Interviewer: The starting design is this minibinder: MTKRERIEELLEAFQEAFSRLEELVMKKRGSKSDEEVKRILEMMQSSFQNLFQAVLELLKEEQ

Its target is a transcriptional regulator from Bacilli, possibly a single domain of it: MILYKLGSIRTNNFNDPEIMKKIGSMWENVFNKYDIENANMYAVYEEYESDYKGDYTLSLYTTKEYDADTIEVSLNDMTLYRCENREEIPKVWAKIWEDEEQNIIERKYDRDFEQYNSDNTINILISTK

Folding the sequences together gives this model.
Amino acid sequence: MILYKLGSIRTNNFNDPEIMKKIGSMWENVFNKYDIENANMYAVYEEYESDYKGDYTLSLYTTKEYDADTIEVSLNDMTLYRCENREEIPKVWAKIWEDEEQNIIERKYDRDFEQYNSDNTINILISTK
Amino acid sequence: MTKRERIEELLEAFQEAFSRLEELVMKKRGSKSDEEVKRILEMMQSSFQNLFQAVLELLKEEQ
Repeated sequence: MILYKLGSIRTNNFNDPEIMKKIGSMWENVFNKYDIENANMYAVYEEYESDYKGDYTLSLYTTKEYDADTIEVSLNDMTLYRCENREEIPKVWAKIWEDEEQNIIERKYDRDFEQYNSDNTINILISTK
Repeated sequence: MTKRERIEELLEAFQEAFSRLEELVMKKRGSKSDEEVKRILEMMQSSFQNLFQAVLELLKEEQ
């Protein structure tokens, strides 16, 4: 499928003191510029420096067509971790990192996705070998 | 700076950033229902959630 990039930031979970401001500003810009109401939205983790401890790019994408940079992706071969609601996201990421450390999964570190469903569930899709 | 102080700064920064988003969405609400506003805000908040796991790792290393 084709995804259209609405905005992005470069950050690190462990050593960027500006991460919250960057995320907030990204969403402010996206909300002001684009119609995200009823849009199919994805948060995409990409351009990984290394593993989950390294720098990465966080981007917002939509399936709605815009004059924007695009990626073409297939989600069929990804490892699915489901969140029943947004409050589960941290513990699901913790499980992903634990599964990786225990060699239950092997991550490619190309692109990983958070898919925001209309029923308020979230699918975290991890690119695995 | 202590790990506790660093965590407190991150949580304060989150609250400030998300409060600005709430204000923006409410200013541009128009005819949106409460459910539509909530869905937009929940989607925005979800982008901060991966960071909370990093906060938990910092807490594990606290002495």

How does the binder sit?

Designer: Both its helices lie against the target. The first covers target Met20, Trp27, Glu28 and Phe31. The second shares some of that surface and reaches target Arg86, Pro90, Trp97 and Tyr116. All structures and outcomes here are computed predictions, with nothing measured.

Interviewer: The first candidate makes the replacements L21A and E42A. What happens?

Designer: Binder Leu21 rests on target Trp27 and Glu28, and binder Glu42 on target Arg86. The pair is predicted to be severely damaging. No reliable bound arrangement emerges, so there are no new contacts to read. Trimming both side chains probably removes support from both helices.

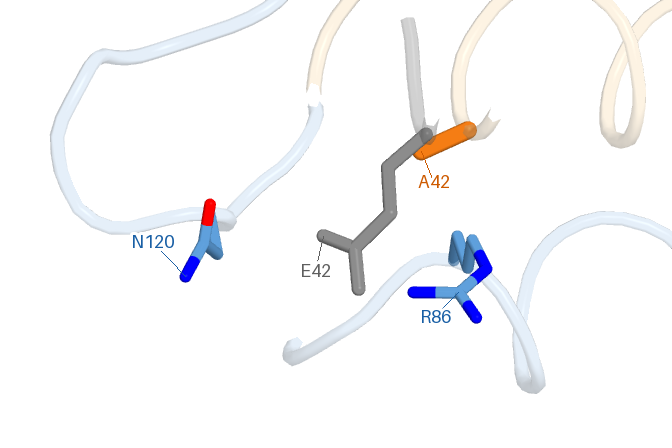
E42A beside target Arg86 and Asn120, with the old side chain gray, the new one orange and target residues blue. Here and below, any dashes link polar atoms that lie close in one sampled model; the description keeps to bonds found in a majority of the models.

Interviewer: What about A17K with E42D?

Designer: Binder Ala17 only grazes target Met20 and Gly24, while Glu42 meets target Arg86. This is predicted to be damaging. Lys17 reaches target Met20 and Lys21, and Asp42 still touches Arg86, but binder Arg20 loses its salt bridge to target Glu28. Either a lysine near another lysine or the shorter acid could be responsible.

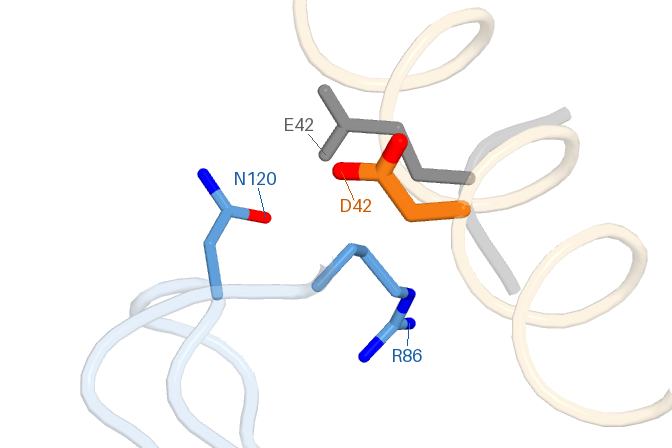
E42D with target Arg86 and Asn120.

Interviewer: And E36T, F48M and E57D?

Designer: Binder Glu36 sits near the like-charged target Glu37, Phe48 lies on target Met20 and Ile23, and Glu57 touches target Phe14. The prediction is that the set is damaging. Thr36 and Met48 keep those neighbours, but Asp57 hardly reaches Phe14. Lost reach, or the missing aromatic ring, may outweigh any relief from repulsion.

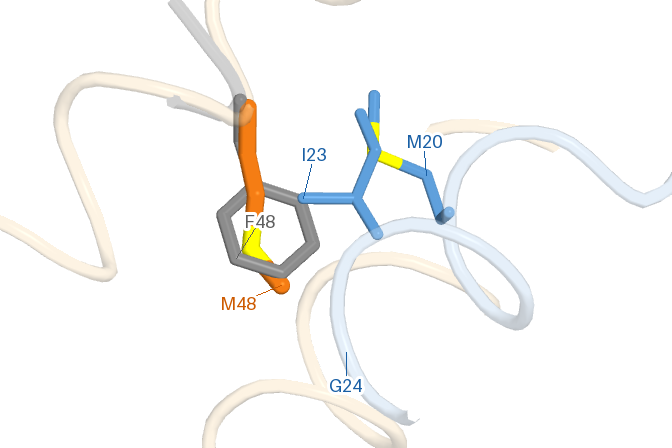
F48M with target Met20, Ile23 and Gly24.

Interviewer: How do L24R and K32R fare?

Designer: Binder Leu24 spans target Glu28, Phe31 and Asn32, and Lys32, in the binder's loop, touches target Glu37. Together the replacements are predicted to be damaging. The arginines form salt bridges with Glu28 and Glu37, but Arg24 leaves Phe31 and Asn32. That coverage may matter more than charge pairing.

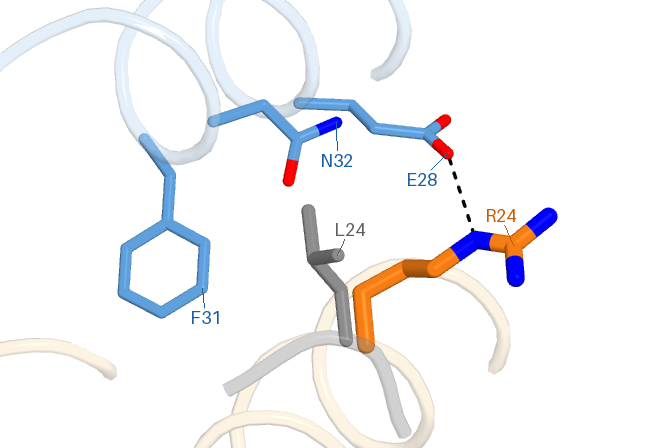
L24R with target Glu28, Phe31 and Asn32.

Interviewer: What follows from E36F, M44A and Q53N?

Designer: Binder Glu36 neighbours target Glu37, Met44 lies across target Trp27 and Phe31, and Gln53 meets target Ala94 and Trp97. The predicted effect is heavily damaging. Phe36 reaches Phe31 and Asn53 hydrogen-bonds to the backbone of target Pro90, but Ala44 retains only Trp27. A gap beside the target's aromatic rings is a plausible cause.

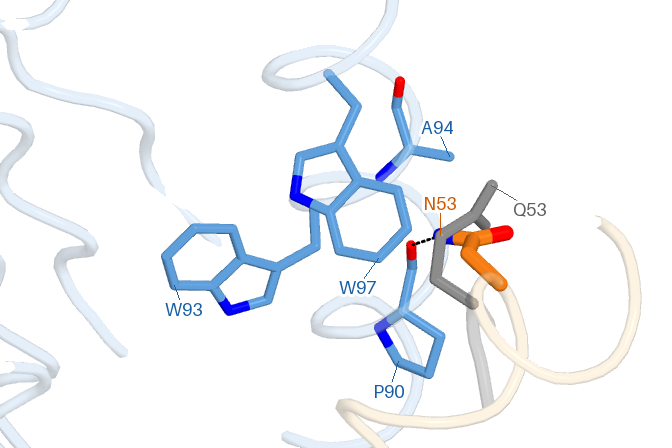
Q53N with target Pro90, Trp93, Ala94 and Trp97.

Interviewer: What about L24H with N50S?

Designer: Binder Leu24 covers target Glu28, Phe31 and Asn32, and Asn50 leans on target Tyr45 and Trp93. This candidate is predicted to be advantageous and becomes the running best. His24 keeps that coverage and adds a hydrogen bond to Asn32, although binder Lys28 loses its own. Ser50 hydrogen-bonds to target Tyr45 and Glu114. Better-matched polar groups probably help, but neither replacement can take sole credit.

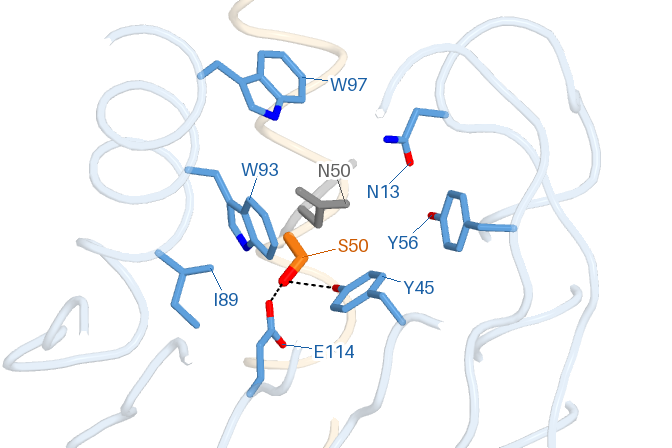
N50S with target residues including Tyr45, Trp93 and Glu114.

Interviewer: With those carried forward, what do I40Y, M44W and Q53V do?

Designer: Binder Ile40 touches target Phe31, Ile36 and Glu37, Met44 touches target Trp27 and Phe31, and Gln53 now meets target Trp93 and Trp97. The combination is predicted to be severely damaging. The binder has no dependable placement, perhaps because two large rings crowd the space around Phe31.

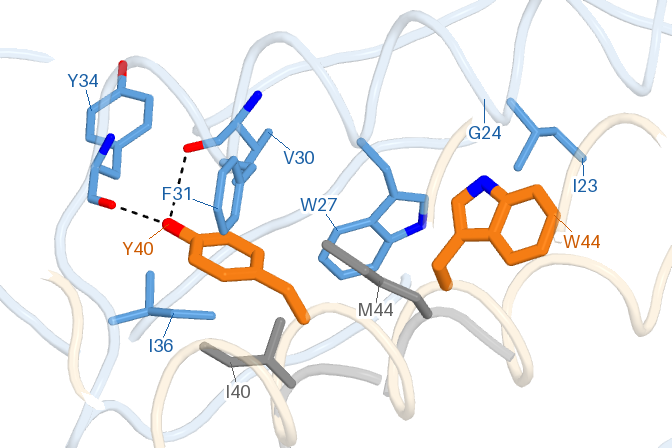
I40Y and M44W with target residues including Trp27, Phe31 and Ile36.

Interviewer: And A17N, Q53A and E57K?

Designer: Binder Ala17 touches target Met20, Gln53 target Trp93 and Trp97, and Glu57 target Phe14 and Trp97. These are predicted to be advantageous together, and all join the running best. Asn17 adds contact with target Lys21, and Ala53 with target Pro90. Lys57 hydrogen-bonds to target Tyr52 and forms a salt bridge with target Glu101, suggesting that a long, positive side chain suits this spot.

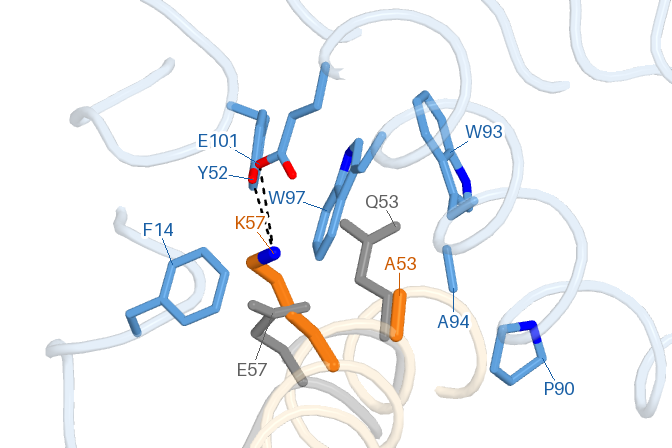
Q53A and E57K with target residues including Tyr52, Pro90, Trp97 and Glu101.

Interviewer: What do E36S, Q45K and S47T do from there?

Designer: Binder Glu36 lies against target Glu37 and hydrogen-bonds to target Asn38. Gln45 bonds to target Arg86, and Ser47 to target Trp27. The set is predicted to be tolerated, leaving the running best unchanged. Ser36 bonds to Glu37, and Thr47 adds target Ile23 and Tyr116, but Lys45 puts positive charge beside Arg86. Gains and costs may cancel.

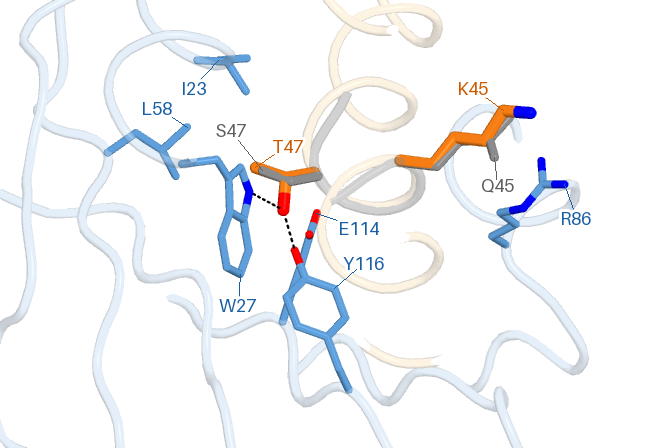
S47T and Q45K with target residues including Ile23, Trp27, Arg86 and Tyr116.

Interviewer: How about Q49I with V55R?

Designer: Binder Gln49 lies on target Arg86, Ile89 and Pro90, while Val55 has no lasting target contact. Predicted to be advantageous, this pair is carried into the running best. Ile49 covers the same largely nonpolar patch, and Arg55 hydrogen-bonds to the backbone of target Asn13. Either could explain the gain, which comes despite binder Ser50 losing its bond to target Tyr45.

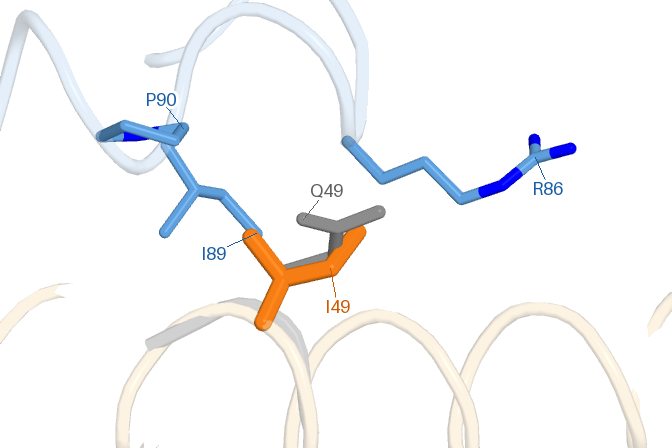
Q49I with target Arg86, Ile89 and Pro90.

Interviewer: What of F14M and L59I?

Designer: Binder Phe14 touches target Met20, and Leu59 makes no consistent contact. The replacements are predicted to be tolerated, with no real change, and are not kept. Met14 still meets Met20 and Ile59 stays unengaged, so similar hydrophobic side chains seem to do similar jobs.

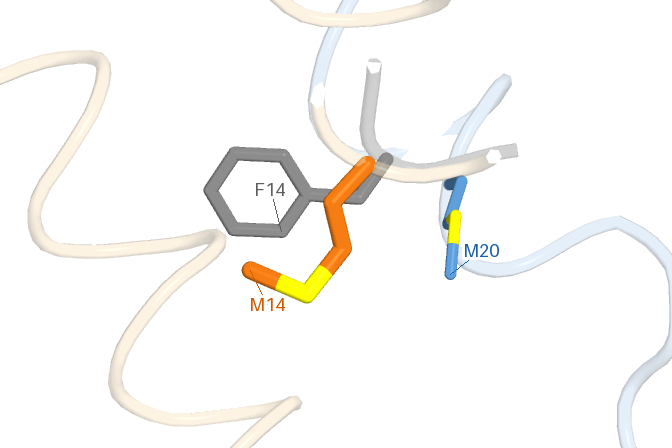
F14M with target Met20.

Interviewer: And E42D together with S47T?

Designer: Binder Glu42 now has a salt bridge to target Arg86 and a hydrogen bond to target Asn120, while Ser47 bonds to target Trp27. Here the prediction is a damaging effect. Thr47 again adds target Ile23 and Tyr116, while Asp42 keeps the bridge but loses Asn120. Since Thr47 appears in a tolerated candidate, the shortened acid is the likelier cause.

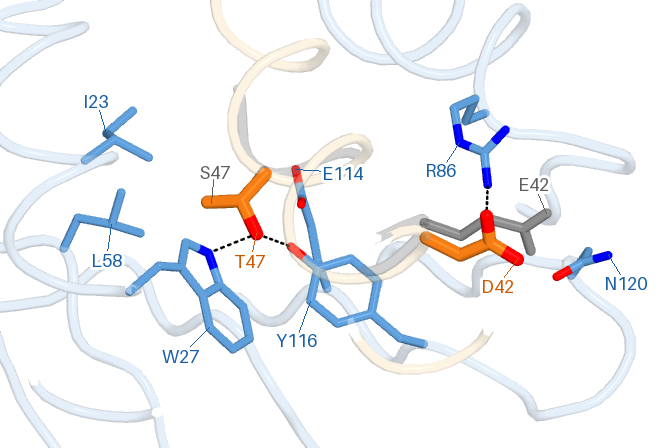
S47T and E42D with target residues including Trp27, Arg86, Tyr116 and Asn120.

Interviewer: What if S47T comes with F52L?

Designer: Binder Ser47 sits on target Trp27, and Phe52 on target Met20. This is predicted to be tolerated, about level with the running best, which stays. Leu52 preserves the Met20 contact, so a ring seems unnecessary there. Thr47 makes its extra contacts without evident benefit.

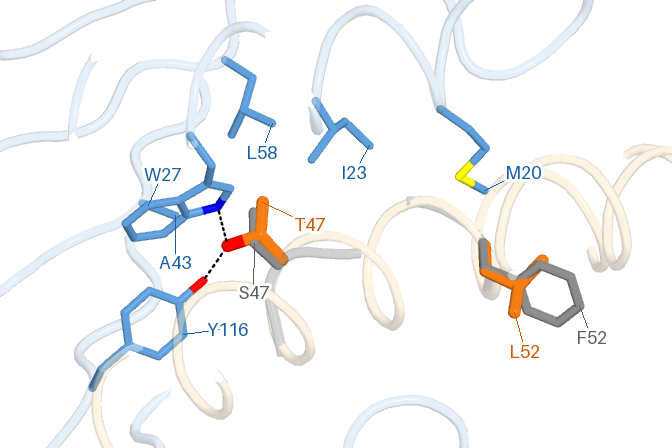
S47T and F52L with target residues including Met20, Ile23, Trp27 and Tyr116.

Interviewer: How do E42N and K57L fare?

Designer: Binder Glu42 engages target Arg86 and Asn120, and Lys57 now lies along target Tyr52 and Trp97. The pair is predicted to be strongly damaging. Asn42 hydrogen-bonds to both its partners but cannot form the salt bridge, and Leu57 keeps only Trp97. Losing the charge pair, the Tyr52 contact or both probably accounts for it.

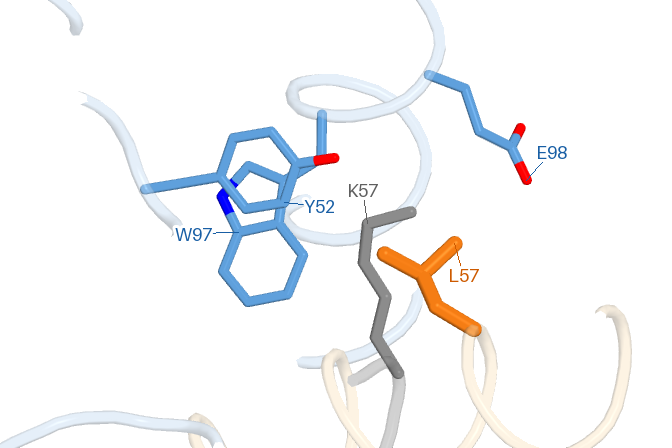
K57L with target Tyr52, Trp97 and Glu98.

Interviewer: What about A13D with S47T?

Designer: Binder Ala13 touches target Met20, and Ser47 target Trp27. The candidate is predicted to be tolerated but neutral, so the running best holds. Asp13 still touches Met20, and Thr47 again reaches target Ile23 and Tyr116. Perhaps the new charge can remain exposed to water.

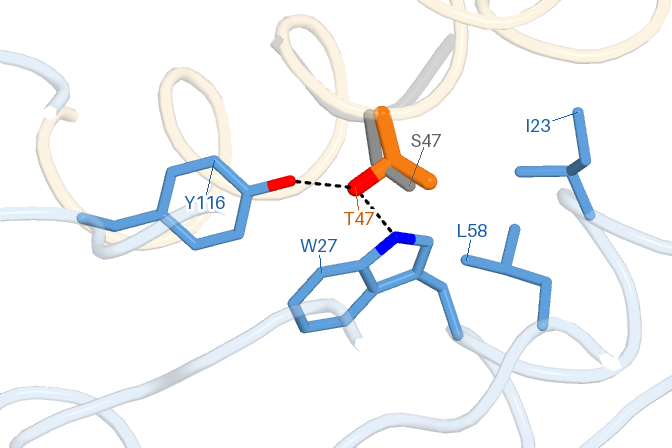
S47T with target Ile23, Trp27, Leu58 and Tyr116.

Interviewer: And M43G with S47E?

Designer: Binder Met43 nestles among target Trp27, Ile36, Met41 and Tyr116, and Ser47 bonds to that same tryptophan. These replacements are predicted to be severely damaging. Gly43 scarcely reaches the target, and Glu47, though bonded to Tyr116, sits near the like-charged target Glu114. An emptied pocket, repulsion and glycine's weakening of helices could all contribute.

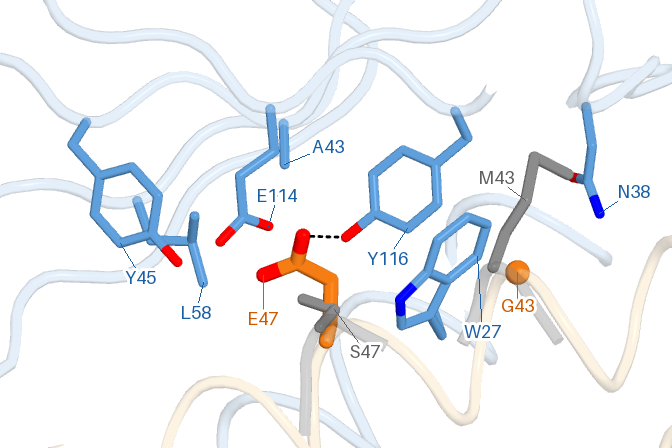
S47E and M43G with target residues including Trp27, Glu114 and Tyr116.

Interviewer: Which design is best overall?

Designer: The one carrying A17N, L24H, Q49I, N50S, Q53A, V55R and E57K: MTKRERIEELLEAFQENFSRLEEHVMKKRGSKSDEEVKRILEMMQSSFISLFAARLKLLKEEQ

It is predicted to be far better than the start, with a confidently modelled interface.

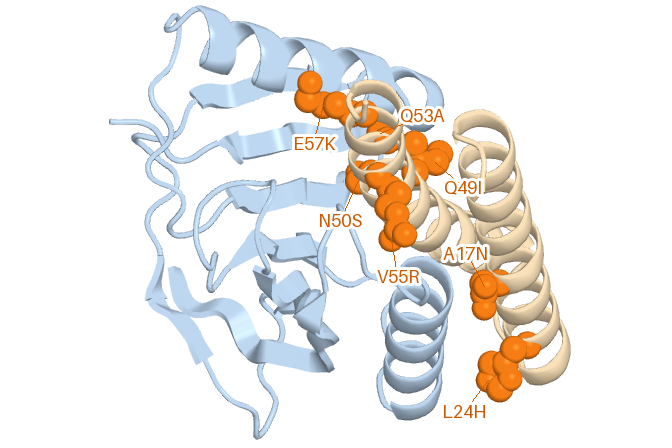
The whole final complex, with the target pale blue, the binder pale orange and side chains that differ from the start as orange spheres.

Interviewer: So what does this target want from a binder?

Designer: The predictions favor a hydrophobic centre, with binder Leu21, Ile40, Met43 and Met44 around target Trp27 and Phe31. Beside it, binder Phe48 covers target Met20 and Ile23, and binder Ile49 and a small Ala53 meet target Pro90.

They also favor well-placed polar groups: binder His24 for target Asn32, a small hydroxyl side chain at 47 for target Trp27, Ser50 for target Glu114, and a full-length glutamate at 42 for target Arg86 and Asn120. Long, basic side chains at binder 55 and 57 reach target Asn13, and Tyr52 and Trp97, respectively.

Because the replacements come in groups, each preference is an inference. The predictions argue against hollowing out or overfilling the centre, shortening or neutralizing binder Glu42, trading coverage at binder 24 for a salt bridge, and placing an acid beside target Glu114.